# Shaping an antibody against an Smr domain-containing protein

The target is an Smr domain-containing protein from unclassified Flavobacteriales.

Target sequence: MTKRFIKKYQPTLELDLHGIQHREVFVLVEDFVLKNQNQLPLKIITGNSEKMKSIVINVLNQHQFNYLNGDYYNRGYIDVLN

Starting antibody Fv, numbered sequentially along each chain: VH: EVQLVQSGAEVKKPGASVKVSCKASGYSFTYYTLHWVRQAPGQGLEWIGGILPGRSLAIYRRKFQGRVTMTADTSTSTVYMELSSLRSEDTAVYYCARNKAGRLPYWGQGTLVTVSS VL: DVQVTQSPSSLSASVGDRVTITCRSSQSLRDDLGVDMLSWYLHKPGKAPQLLIYEASTRASGVPDRFSGSGSGTDFTLTISSLQPEDFATYYCMQSESYLITFGQGTKVEIK

In silico complex, binder last:
Amino acid sequence: MTKRFIKKYQPTLELDLHGIQHREVFVLVEDFVLKNQNQLPLKIITGNSEKMKSIVINVLNQHQFNYLNGDYYNRGYIDVLN
Amino acid sequence: EVQLVQSGAEVKKPGASVKVSCKASGYSFTYYTLHWVRQAPGQGLEWIGGILPGRSLAIYRRKFQGRVTMTADTSTSTVYMELSSLRSEDTAVYYCARNKAGRLPYWGQGTLVTVSS
Amino acid sequence: DVQVTQSPSSLSASVGDRVTITCRSSQSLRDDLGVDMLSWYLHKPGKAPQLLIYEASTRASGVPDRFSGSGSGTDFTLTISSLQPEDFATYYCMQSESYLITFGQGTKVEIK
């Protein structure tokens, strides 16, 4: 059995909000971004719900995180930057 | 790699409870929902419910409300599903599966639960 | 609750045949940006279900290109363009537009 020296890269940490009720989202997102603010960038999987995205963006604005809203082929996430 | 490893088969009598475990590895356990799906003999797949482990937020199919409880232990990266007041029709293979953006790409191996007199 | 219904419930086919399975939803499965939250699974006895197609038409990693998904809104189709011996199984559609996930009743494909 061959052991490799693999430099442990840390893939982007993601929070997946699919199926989470909107009333739970603010606190989940707040805990996620504050707990992991030393591991930026972060990804939040929102799906394509405008309501979900607005809640997430509200949290990010309150804590002054920069962000990007998806890409051309997949708009179902937000990248949290700083 | 994502892996979900379930506890072994169970044999129970009607009226008892069963607690099935699903140990997760290879991903950030607290940030994705994990779901339970069963298949009774001769039947199709049936969703039971799901849980977000980091906050123990669970949602159950109405049919199981009051009989099912899902919990998580973040120290062991393990989700539990407990089904009470067992009936013969609860005989099934029970699967855990991890959600990614509304799909279930990762499944445990299944746990046979047999309910018989 | 969102109901999804498959057709046919079972079929028999020969290796090389084109197979078509339909899934109909009681409500539209399109999200706010027009993505259809419908996935297809293959299930063989003694094995875990396997994701084939998600978002109606996107093939999951490692799934052969003979599997394709189509449709939108309430009407969806899984097509196997040339059936192989390993494709006998039961196929399920699953909606995840609502937070309460629902599976179709399944379509058993038997190979002659």

Every structure and binding outcome here comes from computation rather than experiment.

## The heavy and light loops

Problem: Would heavy Y31T with light D32A/S96D hurt how this antibody sticks to the target?

Solution: Yes, it is predicted to hurt badly. In the starting design, heavy Y31 rests against target L13, L15 and F32, and hydrogen bonds to target N36 and the D16 backbone. Light D32 and S96 hydrogen bond to target E50 and H18, respectively. The variant has no reliable placement, so losing the aromatic ring is only one suspect.

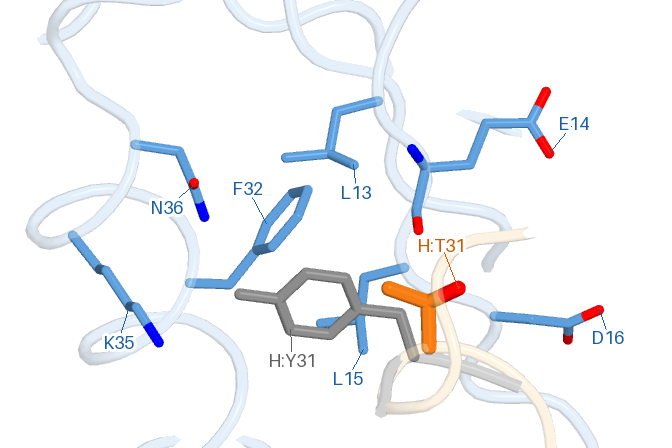
Heavy Y31T is overlaid on the earlier pose near target L13, L15, F32 and N36, with the old side chain gray, the new orange and the target blue. Throughout, dashed lines are the polar contacts of just the one model drawn; a bond that most other predictions lack is treated as absent in the text.

Problem: Is heavy T33L/L52I/N99R predicted to be the better binder?

Solution: No, it is predicted to be far worse than the start. Heavy T33 only grazes target H18 and I20, heavy L52 meets target I20 and L28, and heavy N99 hydrogen bonds to target D16. Larger or differently branched residues may crowd this patch, but no dependable complex emerges to show it.

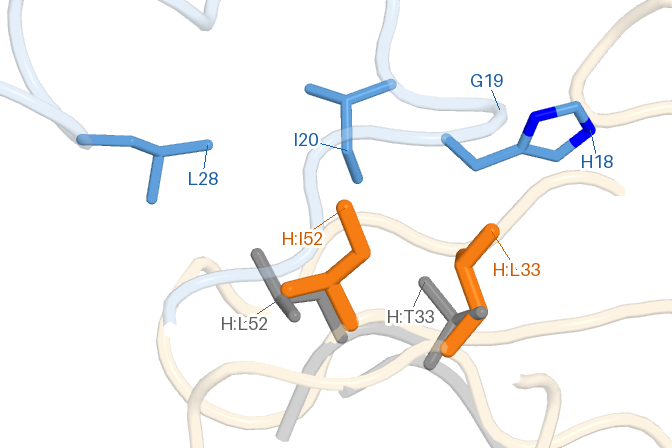
Heavy T33L/L52I is overlaid on the earlier pose beside target H18, I20 and L28.

Problem: Does heavy I59V enhance affinity over the starting design?

Solution: No, predicted affinity is comparable. The shorter valine loses contact with target Q21, while light Y99 gains a hydrogen bond to that residue, perhaps compensating. Heavy I59 stays.

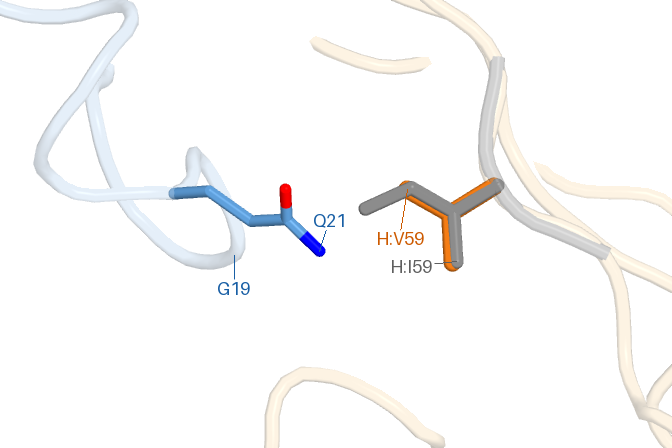
Heavy I59V is shown with target G19 and Q21.

Problem: Could heavy L52Y with light D32H boost binding?

Solution: No, binding is expected to fall sharply. Tyrosine brings bulk and a hydroxyl to the nonpolar target I20 and L28, while histidine replaces an aspartate that touches target S49 and bonds to the E50 backbone. Either could be costly, but the variant's placement is uncertain.

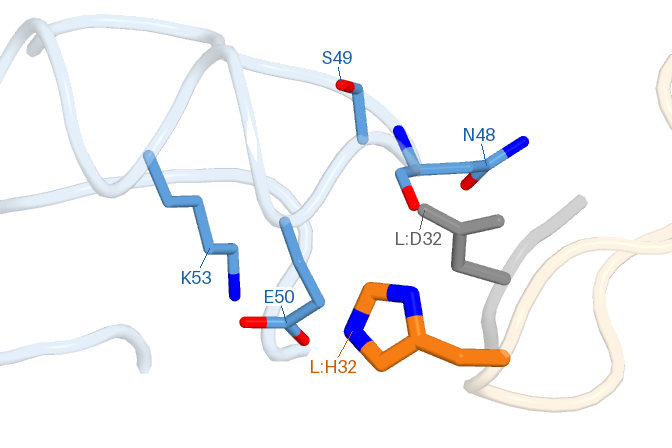
Light D32H is shown with target N48, S49 and E50.

Problem: Where does heavy L52F/K100Y stand relative to the starting design?

Solution: Ahead, in predicted binding. Heavy F52 keeps the contacts with target I20 and L28 and also reaches L15. In CDR-H3, heavy Y100 trades a salt bridge with target E14 for a hydrogen bond and still leans on target I45. Extra nonpolar surface may help at either site. Both mutations carry forward into the best design so far.

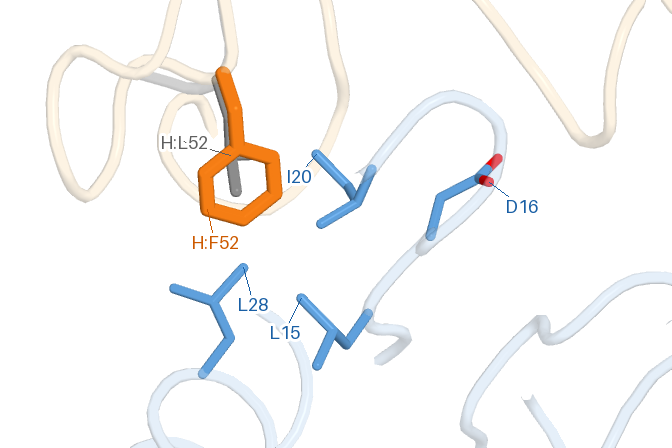
Heavy L52F is shown with target L15, I20 and L28.

## Heavy CDR-H2 and light CDR-L3

Problem: Does the antibody bind better with heavy G54L and light I101W?

Solution: No, it is predicted to bind worse. Neither original residue touches the target steadily, and the replacements only brush it, heavy L54 at target L28 and light W101 at target H18. The added bulk seems to buy little packing, and the round 5 design stays.

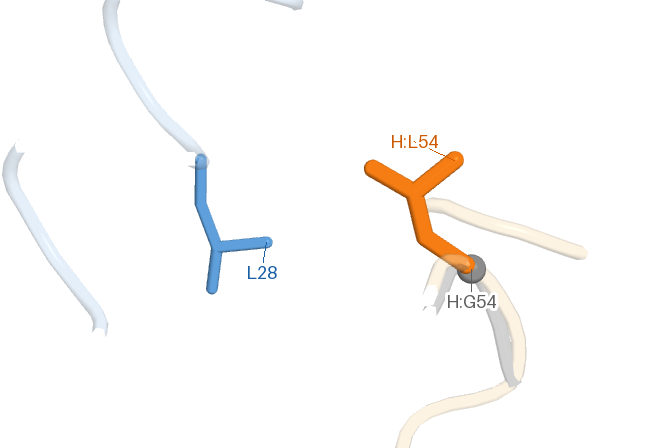
Heavy G54L is shown with target L28.

Problem: Would light Y99D weaken the hold on the target?

Solution: Yes, the predicted loss is large. Light Y99 lies against target loop residues G19 and Q21, and with aspartate the antibody finds no convincing position. This is the round's only mutation, which suggests that a short, charged side chain cannot replace the broad ring.

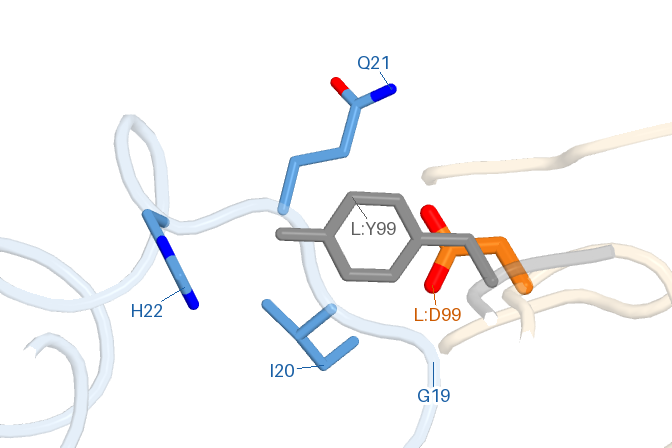
Light Y99D is shown with target G19, I20, Q21 and H22.

Problem: Does heavy F52L/G54L with light I101W make the better binder?

Solution: Yes, it is predicted to beat the best design so far. Heavy L52 gives up target L15, but heavy L54 now settles against target L28 and D31, and light W101 against target G19. Heavy R55 and L57 gain target V27 and I20, respectively, while heavy Y31 loses target L13 and light S96 loses its bond to target H18.

Only heavy position 52 separates this variant from round 6, so leucine suits this combination better than phenylalanine, perhaps by leaving room for heavy L54. All three mutations carry forward.

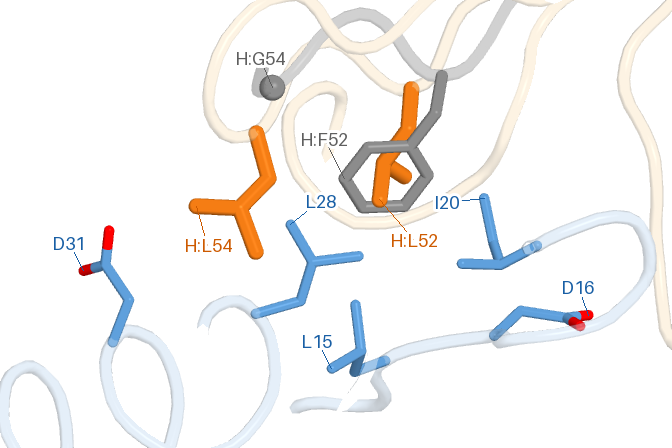
Heavy F52L/G54L is shown with target L15, I20, L28 and D31.

## Heavy CDR-H1 and the target strand

Problem: Does heavy Y31R/N99G show enhanced affinity over the best design so far?

Solution: No, predicted affinity is greatly diminished, and no trustworthy complex forms in the model. Arginine puts a charge where tyrosine covers target L15 and F32, while glycine removes the side chain that bonds to target D16. Both are plausible causes.

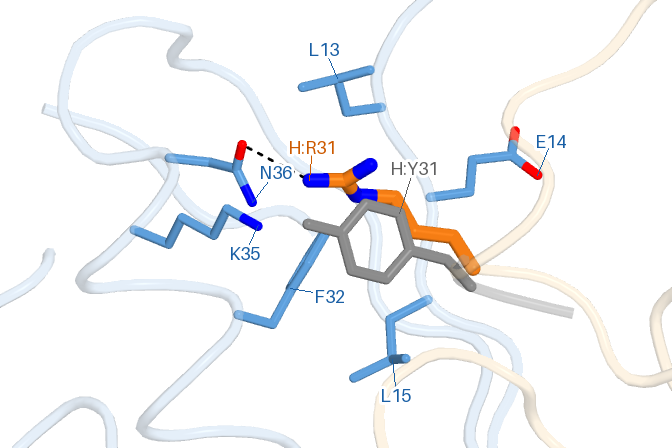
Heavy Y31R is shown with target L15, F32, K35 and N36.

Problem: Could heavy Y31K/Y100F strengthen binding?

Solution: No, binding is expected to be much weaker, and the antibody cannot be placed reliably. Heavy Y100 by now only rests on target I45, which phenylalanine could plausibly do too. Suspicion falls more on the charged lysine beside target L15 and F32, though the round does not separate the two.

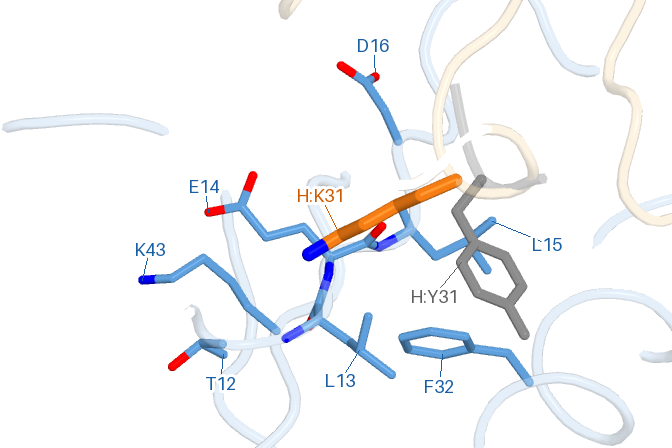
Heavy Y31K is overlaid on the earlier pose near target L13, L15, D16 and F32.

Problem: Where does heavy Y31H with light L33Y stand against the best design so far?

Solution: Behind, by prediction. Histidine keeps the contacts with target L15, F32 and the D16 backbone and adds L13, but loses the hydrogen bond to target N36. Light Y33 keeps target N48, adds R75 and bonds to E50. Light D32 gains a backbone bond to target N48, while light W101 leaves target G19. The losses apparently outweigh the gains, and neither mutation is kept.

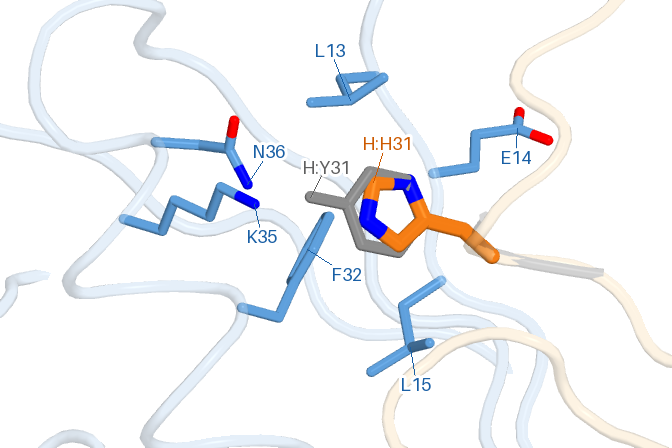
Heavy Y31H is shown with target L13, L15, F32 and N36.

## Around heavy CDR-H2 and the target helix

Problem: Does the antibody bind better with heavy L57Y and light M37L?

Solution: No, modelled binding is about the same. Like leucine, heavy Y57 touches target I20 and E24, and it adds a hydrogen bond to target Q21. Light L37 loses methionine's faint contact with target H18. These effects may be small or may cancel, and the round 8 design stays.

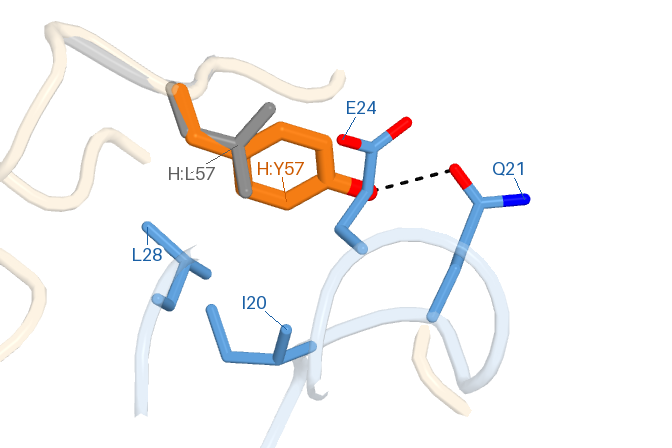
Heavy L57Y is shown with target I20, Q21 and E24.

Problem: Would heavy L57V hurt binding?

Solution: No, it is actually predicted to help. Valine keeps target E24 and exchanges I20 for L28 on the helix. Heavy L52 and L54 both now reach target L15, and heavy R55 adds packing to its salt bridge with target D31. Since the larger tyrosine is tolerated in round 12, the gain may reflect a better-seated loop more than size alone. The mutation carries forward.

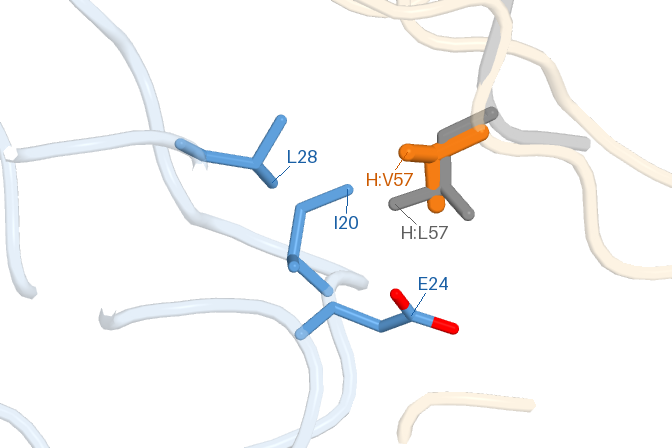
Heavy L57V is shown with target I20, E24 and L28.

Problem: Is heavy L54H with light L33I/Y99S the better binder?

Solution: No, it is predicted to be far worse. Heavy H54 gains a hydrogen bond to the backbone of target L28 but loses the nonpolar contact with target L15. Light S99 keeps target G19 but loses both packing and a hydrogen bond at Q21. Light I33 preserves the contacts with target N48 and R75, making the other two mutations likelier causes.

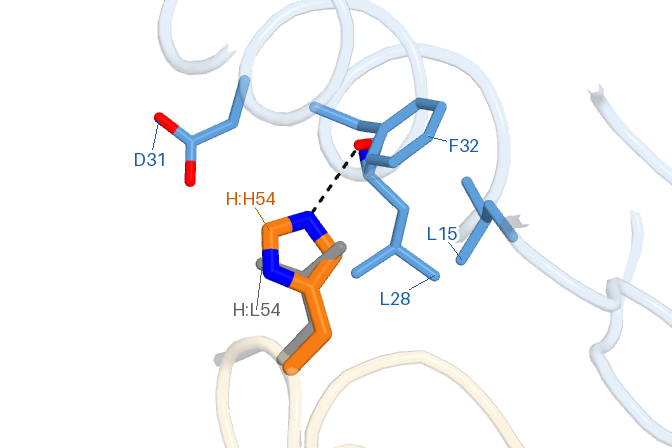
Heavy L54H is shown with target L15, L28 and D31.

Problem: Does heavy L34I/A58T enhance affinity over the best design so far?

Solution: No, computed affinity is comparable. Neither position holds a steady target contact before or after, although heavy R55 loses its packing against target D31. Neither mutation is kept.

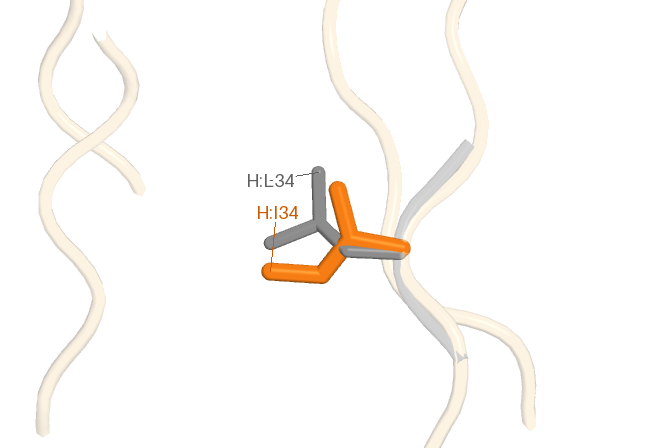
Heavy L34I is shown with no target residue close enough to draw.

## The whole interface

The best design overall comes from round 13. It carries heavy G54L/L57V/K100Y and light I101W, and is predicted to bind far better than the start.

Final sequence: VH: EVQLVQSGAEVKKPGASVKVSCKASGYSFTYYTLHWVRQAPGQGLEWIGGILPLRSVAIYRRKFQGRVTMTADTSTSTVYMELSSLRSEDTAVYYCARNYAGRLPYWGQGTLVTVSS VL: DVQVTQSPSSLSASVGDRVTITCRSSQSLRDDLGVDMLSWYLHKPGKAPQLLIYEASTRASGVPDRFSGSGSGTDFTLTISSLQPEDFATYYCMQSESYLWTFGQGTKVEIK

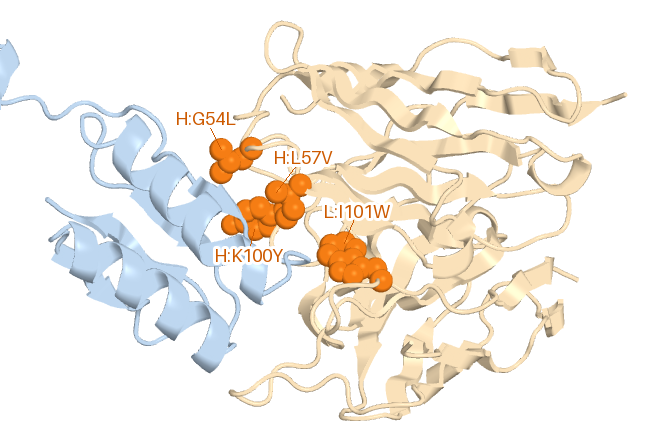
The final complex shows the target in pale blue, the antibody in pale orange and the side chains that differ from the start as orange spheres.

What does this target want from a binder? The predictions favor well-fitted nonpolar side chains over target L15, I20 and L28: leucines at heavy 52 and 54 and valine at heavy 57, with heavy R55 pairing with target D31. They favor tyrosine at heavy 31, which both covers target L15 and F32 and bonds to N36. Along the target's strands, heavy Y32, N99 and A101 supply hydrogen bonds, and heavy Y100 meets target I45. At the target loop from H18 to Q21, they favor aromatic light Y99 and W101, though the tryptophan, like heavy Y100, is never tested alone.

The clearest things to avoid are aspartate at light 99 and phenylalanine at heavy 52 alongside heavy L54 and light W101. Every variant replacing heavy Y31, heavy N99 or light D32 is also predicted to bind worse, although each carries other mutations that may share the blame.